# A nanobody against a cyanobacterial DUF29 protein

The starting design was a 114-residue nanobody, set against helices and neighbouring loops of a DUF29 domain-containing protein from Cyanophyceae. Both the interfaces and the changes in binding described here came from computation, with nothing measured.

Target sequence: MAKLTHNTPQTLYDSDYHHWLEITIKQLKCQDFSALDLKNLIEELESVGRSDLRTVNSLLKQIIIHRLKLEHLPDIEPRKYWHKEINNFQEQLEDLLTTLLKNKIDLDTIYNRAKRDILDDYNLELPSDCPYSLNELLKF

Starting nanobody: QVQLVESGGGLVQAEGSLRLSCLVSGDVGYTYSMGWYRQAPGKQREFVARIYSSGRIFYADSVRGRFTISKDNSKKTLYLQMGSLQPEDTAVYYCRLASYGAYWGQGTQVTVSS

Backbone model:
């Protein structure tokens, strides 16, 4: 199907993003690669990948902070909602994680950031290395 | 509904050994970790040792190399083997279980004489 020369996919990217998406998806389904806005498509795919990994890292950090507070603060009253919050973060991770994203997780970096946040507020002895496995963090 | 009962405390001479036990009863739910804390008179309660659900163990610097934490899941019992005891180890020792929050035992007195 021929397109007008004055309304290219690159021009649509800037002016009508959702229409650009529709055309780009149609081009891919029809294997019409010659008209594909390759530059903007690659950027969008890279942006999605960066956004998903940042979300995964943030959710894992939140789980670790909750675990560290629950396990290391001596005078925490039993709170059922902290367990529910961990479960909620784990459910959000199930919706986002792929095998590729799992392979990009740097758990030691996430743990060190969580540890720094805790130690800003509390005087605790904490392990130098993450005491949790990734599988453990994902399944509770 | 959750109860932690410590036992095995007592009076021991310096360089001696004691083994503390903590029996867990009731519906615990998720157990994230179990551990021991201690409190000497006039001091804040301090961390001693922890065993995480992963099986990883973490000790306070003051007891590393002298104390060993372990658990027996079939007996629902946490242990603390204390060796090379010194007078500064004198304290009430508390078992702690992390689940929905922290659960504590009533404590067992350990007294180390010089």
């Amino acid at each position: 199907m021929a397109k007008l020369t004055h309304n290219t996919p690159q021009t649509l990217y800037d002016s009508d993003y959702h229409h650009w998406l529709e055309i780009t998806i149609k081009q891919l389904k029809c294997q019409d690669f010659s008209a594909l806005d390759l530059k903007n498509l690659i950027e969008e795919l890279e942006s999605v990948g960066r956004s998903d990994l940042r979300t995964v890292n943030s959710l894992l950090k939140q789980i670790i902070i909750h675990r560290l507070k629950l396990e290391h603060l001596p005078d925490i009253e039993p709170r059922k909602y902290w367990h529910k919050e961990i479960n909620n973060f784990q459910e959000q991770l199930e919706d986002l994680l792929t095998t590729l994203l799992k392979n990009k997780i740097d758990l030691d970096t996430i743990y060190n950031r969580a540890k720094r946040d805790i130690l800003d507020d509390y005087n605790l002895e904490l392990p130098s290395d993450c005491p949790y496995s990734l599988n453990e963090l994902l399944k509770f | 509904q959750v109860q932690l009962v410590e036992s095995g405390g007592g009076l021991v001479q310096a360089e001696g050994s004691l083994r503390l036990s903590c029996l867990v009863s009731g519906d615990v739910g998720y157990t994230y970790s179990m551990g021991w804390y201690r409190q000497a008179p006039g001091k804040q309660r301090e961390f001693v040792a922890r065993i995480y659900s992963s099986g990883r163990i973490f000790y306070a610097d003051s007891v590393r190399g002298r104390f060993t934490i372990s658990k027996d899941n079939s007996k629902k019992t946490l242990y603390l083997q204390m060796g090379s005891l010194q007078p500064e180890d004198t304290a009430v020792y508390y078992c702690r279980l992390a689940s929905y929050g922290a659960y504590w035992g009533q404590g067992t007195q350990v007294t180390v004489s010089s």

Residues are numbered sequentially along each chain, without an antibody numbering scheme. The nanobody's CDR1 and CDR3 lay against the target's helices, around Glu71 and His83, with the binder's Arg96 hydrogen-bonding to the backbone of target Leu70, Glu71 and Leu73. CDR2 reached from the target's His72 across a loop spanning Glu125 to Ser133. The framework's Tyr37 and Trp104 rested on the target's Pro74.

## The edges of CDR2 and CDR3

The first step paired Ser53Ala with Ala102Asp. The binder's Ser53 had hydrogen-bonded to the target's Glu136, while Ala102 only grazed the target's Pro78. The pair was predicted to improve binding and became the running best.

Ala53 gave up the hydrogen bond, but Asp102 formed a salt bridge with the target's Arg79 and a hydrogen bond to the backbone of Asp75, despite that residue's like charge. The backbone of binder residues 99 to 101 also gained hydrogen bonds to Arg79. Anchoring that arginine plausibly helped, although neither swap was tested alone.

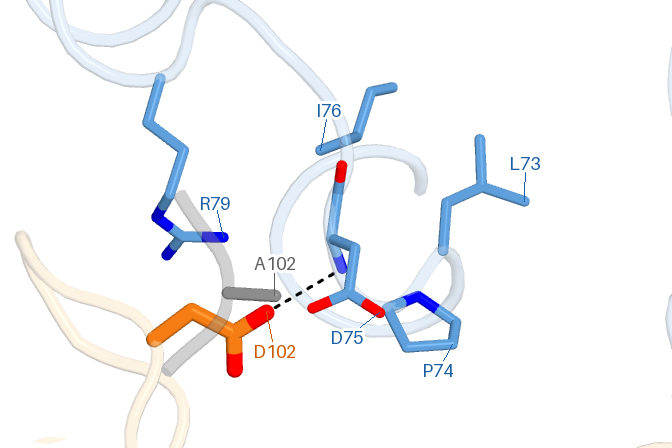
Ala102Asp near the target's Asp75 and Arg79, with the old side chain in gray, the new one in orange and target residues in blue. Here and below, any dashes link polar atoms that lie close in one sampled model; the discussion ignores those that don't recur across predictions.

Next came Tyr32Arg with Asp102Lys. The binder's Tyr32 lay against the target's Arg67, Leu70, Glu71 and His83, hydrogen-bonding to the histidine, and Asp102 held the salt bridge to Arg79. These swaps were expected to hurt badly, and no reliable pose emerged. Each put a positive charge near a target arginine, so repulsion may have contributed at either site.

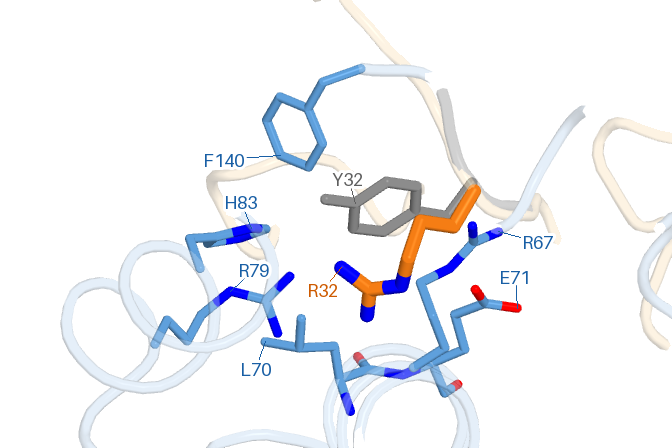
Tyr32Arg overlaid on the earlier pose, among the target's Arg67, Leu70, Glu71 and His83.

Step three combined Arg50Ser and Phe58Gly in CDR2. Arg50 hydrogen-bonded to the target's His72 and the backbone of Glu71, while Phe58 covered the target's Glu125, Leu126 and Pro127. The prediction was severely impaired binding, with no dependable placement of the nanobody. Serine probably lacked the reach of arginine, and glycine offered no side chain to cover the loop.

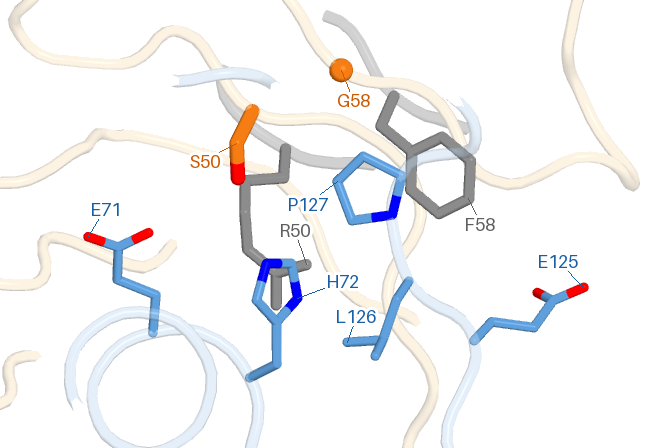
Arg50Ser and Phe58Gly with the target's Glu71, His72 and Glu125 to Pro127.

Ser54Thr and Ala98Val followed. The binder's Ser54 hydrogen-bonded to the backbone of the target's Pro131, and Ala98 touched the target's Glu71. Together they were expected to help, and both joined the running best.

Thr54 kept the hydrogen bond and added contact with the target's Tyr132 and Ser133, while Val98 stayed against Glu71. Threonine retains serine's hydroxyl and adds a methyl group, so slightly fuller packing is a reasonable explanation, though valine may have shared in the gain.

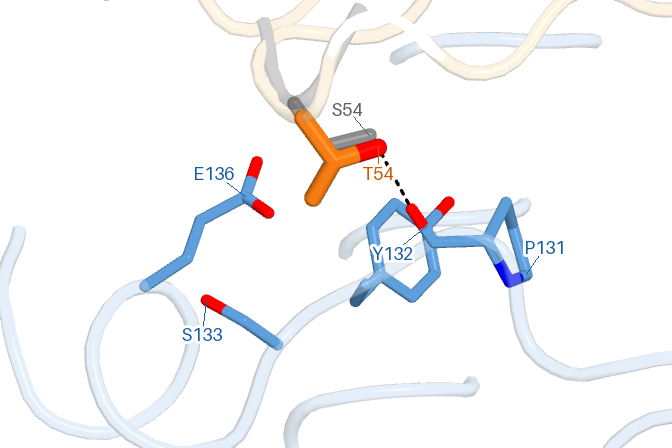
Ser54Thr beside the target's Pro131, Tyr132 and Ser133.

## The aromatic side chains of CDR1 and CDR2

Step five made Tyr32Met and Phe58Ile. The binder's tyrosine now touched the target's Arg67, Glu71 and His83, and its phenylalanine still covered Glu125 to Pro127. Binding was predicted to be much impaired, and the complex could not be modelled with confidence. Both replacements were hydrophobic, but neither supplied a flat ring, suggesting that shape mattered at one site or both.

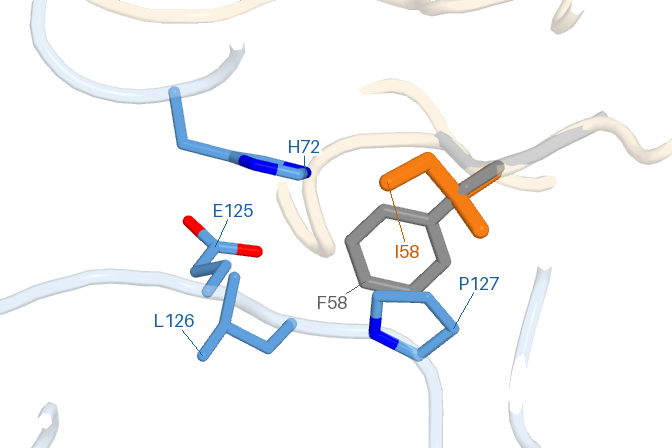
Phe58Ile overlaid on the earlier pose, near the target's Glu125, Leu126 and Pro127.

The same binder residues, with the same contacts, then underwent Tyr32Phe and Phe58Val. This pair was also expected to hurt greatly and gave no trustworthy pose. Keeping a ring at 32 was therefore not enough in this combination. The missing hydroxyl there or the smaller side chain at 58 could have been responsible.

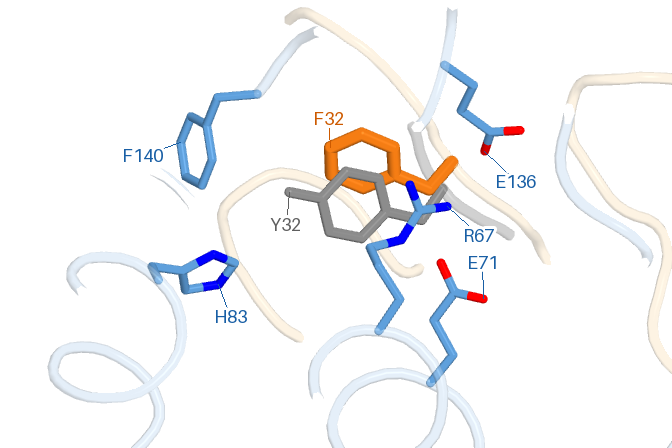
Tyr32Phe overlaid on the earlier pose, beside the target's Arg67, Glu71 and His83.

Step seven was a single swap, Tyr52Phe. The binder's Tyr52 hydrogen-bonded to the target's His72 and nestled against that residue, Pro127, Pro131 and Tyr132. Removing just its hydroxyl was predicted to impair binding sharply, leaving the pose unresolved. The bond to His72 probably mattered because it held a ring that bridged the target's helix and loop.

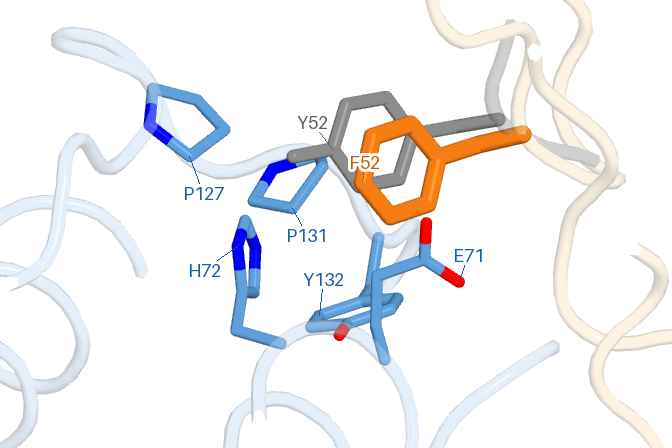
Tyr52Phe among the target's His72, Pro127, Pro131 and Tyr132.

Tyr32Arg was then paired with Phe58Arg, replacing the binder rings that lay on the target's Arg67, Glu71 and His83 and on Glu125 to Pro127. A large loss of binding was predicted, without a credible pose. Although each site offered a glutamate, any attraction apparently failed to make up for lost packing or repulsion from Arg67.

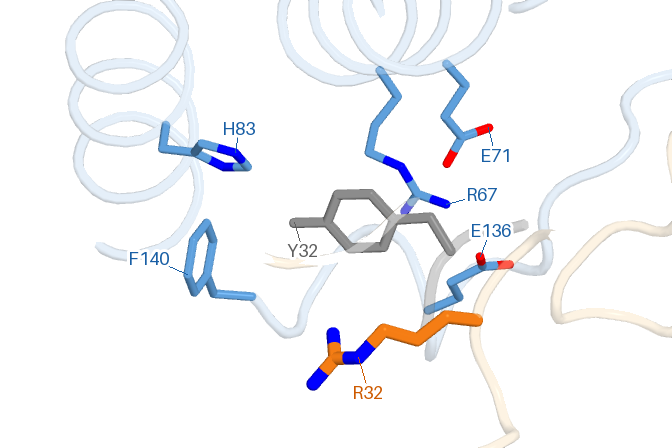
Tyr32Arg overlaid on the earlier pose, near the target's Arg67, Glu71 and His83.

Step nine changed only the binder's Phe58, the ring over the target's Glu125, Leu126 and Pro127, through Phe58Leu. It was expected to hurt severely, and the nanobody again had no convincing position. Even a similarly hydrophobic side chain did not substitute, which pointed to a need for phenylalanine's particular shape. The earlier paired losses involving position 58 thus said little about the accompanying swaps.

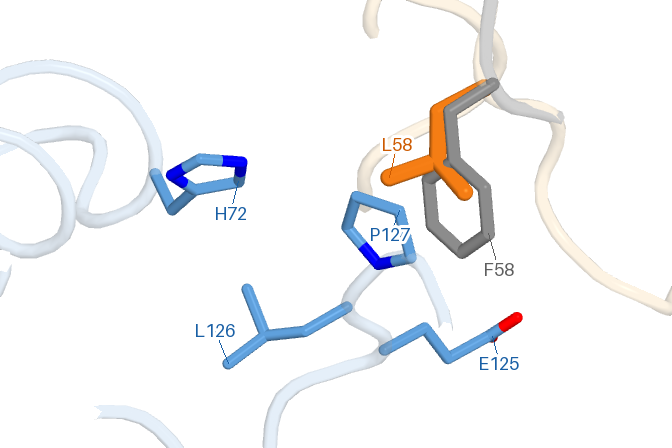
Phe58Leu overlaid on the earlier pose, beside the target's Glu125 to Pro127.

## Around His83 and the Pro127 loop

Tyr100Pro altered a CDR3 residue that leaned on the target's His83 and hydrogen-bonded to it through the backbone. The swap was predicted to impair binding.

Pro100 made no consistent contact, and the nanobody shifted. Its Arg50 lost hold of the target's Glu71 and His72, while framework Tyr37 and Arg45 picked up contacts around Glu71, Pro74 and Asp75. Proline lacks a backbone NH and restricts a loop's shape, either of which could have unsettled CDR3.

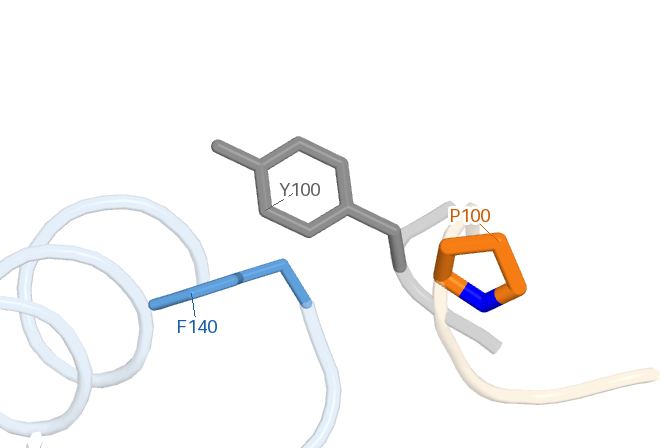
Tyr100Pro near the target's Phe140, with the old binder overlaid on the new pose.

Step eleven brought Tyr32Asp and Tyr100Met. Both binder tyrosines touched the target's His83, and Tyr32 also met Arg67 and Glu71. Predicted binding was essentially unchanged, so the running best stayed in place.

Asp32 formed a salt bridge with Arg67 but sat near the target's negatively charged Glu71 and Glu136. Met100 preserved the packing and backbone bond to His83. Gains and losses may have cancelled, but this combination showed that neither tyrosine was indispensable.

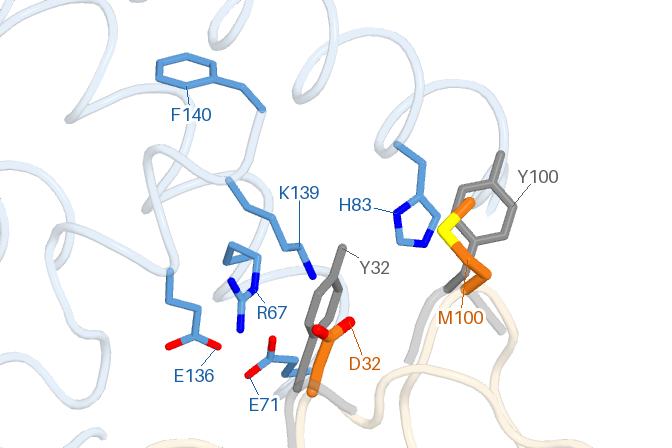
Tyr32Asp and Tyr100Met with the target's Arg67, Glu71, His83 and Glu136.

Phe58Tyr came next, with Gly101Ala. The binder's Phe58 lay over the target's Glu125 to Pro127, and Gly101 brushed Arg79. The pair was expected to hurt a great deal, and no reliable complex was found. The added hydroxyl might not have fitted against the loop, or CDR3 might have needed glycine's flexibility.

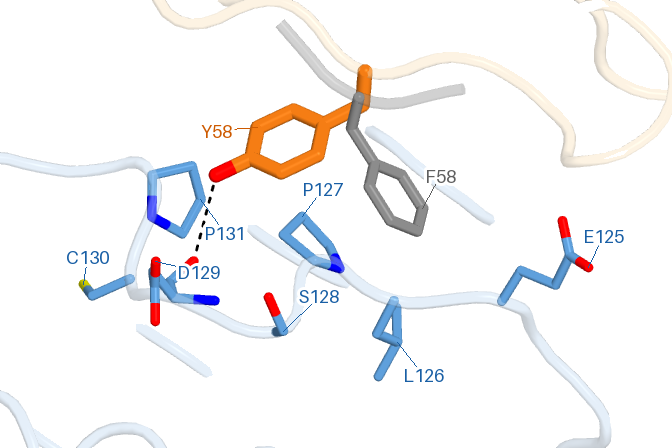
Phe58Tyr beside the target's loop from Glu125 to Pro131.

Step thirteen tried Tyr100Leu, again replacing the binder side chain against the target's His83. Predicted binding was impaired. Leu100 retained both the packing and the backbone bond, although the binder's Tyr52 lost its packing against His72. The local contacts did not explain the decline.

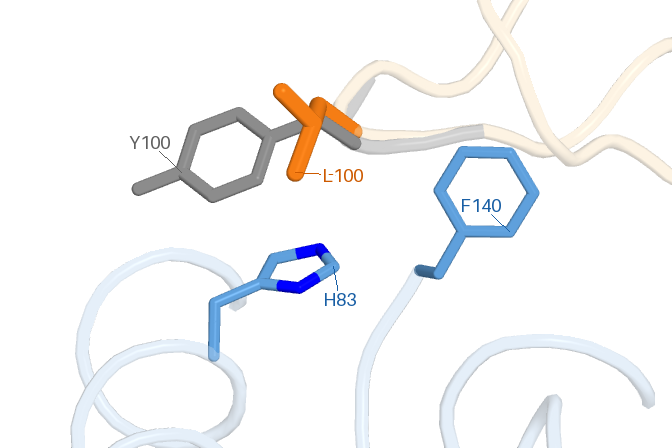
Tyr100Leu near the target's His83 and Phe140.

Arg56Tyr changed a CDR2 residue that touched the target's Pro131 and hydrogen-bonded to the backbone of Cys130. This swap was predicted to improve binding and was carried into the running best.

Tyr56 gave up the hydrogen bond but spread across the target's Pro127, Asp129 and Pro131. Aromatic rings often pack well against prolines, and that broader contact probably outweighed the lost bond.

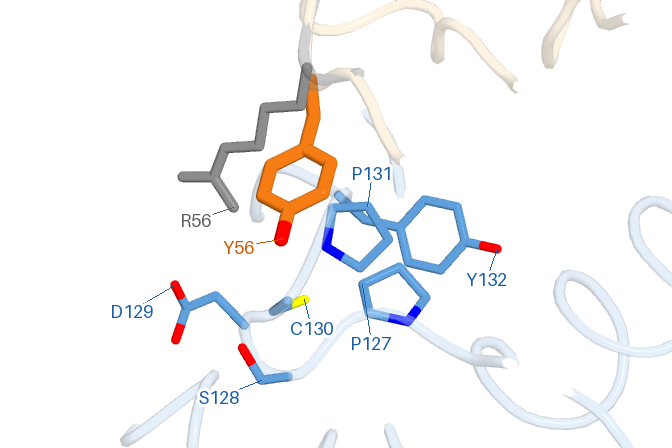
Arg56Tyr against the target's Pro127, Asp129 and Pro131.

On this background, Phe58Leu was combined with Tyr100Pro. The binder's Phe58 still covered the target's Glu125 to Pro127, while Tyr100 rested on His83 and made backbone hydrogen bonds to it and Arg79. The combination was expected to hurt severely.

Leu58 reached Leu126 and Pro127 but not Glu125, and Pro100 had no lasting contact. The binder's Tyr32, Ser33 and Arg96 also lost interactions with the target. New hydrogen bonds from Tyr56 to the target's Ser128, and from Tyr37 to Glu71, evidently could not offset two swaps that had each been unfavorable alone.

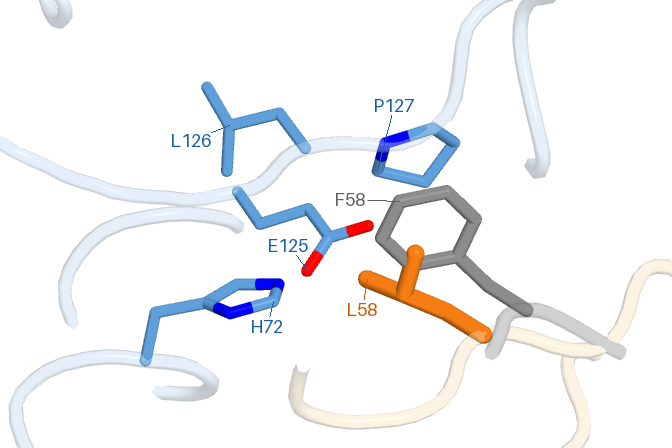
Phe58Leu beside the target's Glu125, Leu126 and Pro127.

## What the target favors

The best design came from step fourteen and carried Ser53Ala, Ser54Thr, Arg56Tyr, Ala98Val and Ala102Asp. It was predicted to bind far better than the start, with moderate confidence in the modelled interface.

Final nanobody: QVQLVESGGGLVQAEGSLRLSCLVSGDVGYTYSMGWYRQAPGKQREFVARIYATGYIFYADSVRGRFTISKDNSKKTLYLQMGSLQPEDTAVYYCRLVSYGDYWGQGTQVTVSS

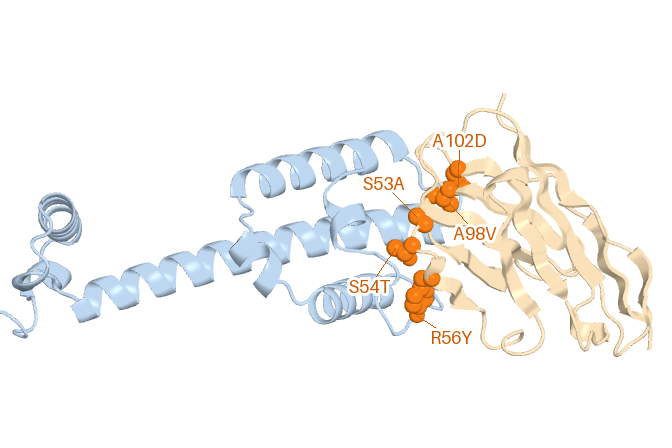
The final complex, with the target in pale blue, the binder in pale orange and side chains that differ from the start as orange spheres.

The predictions favored an aromatic CDR2 face against the target's proline-containing loop: Phe58 over Glu125 to Pro127, Tyr56 across Pro127 and Pro131, and Tyr52 with its hydroxyl on His72. Beside them, the binder's Thr54 offered a small hydrogen-bonding side chain, while the long Arg50 and Arg96 reached the target's backbone around Glu71.

In CDR3, the predictions favored an acid at 102 facing the target's Arg79, a compact valine at 98 and a backbone able to bond to Arg79 and His83, though the swaps at 98 and 102 were only made in pairs. Tyrosines suited binder positions 32 and 100, with aspartate and methionine tolerated there together. The clearest things to avoid were losing the hydroxyl at 52, replacing Phe58, and putting proline or leucine at 100. Positive charges facing the target's Arg67 or Arg79 also looked unfavorable, on less direct evidence.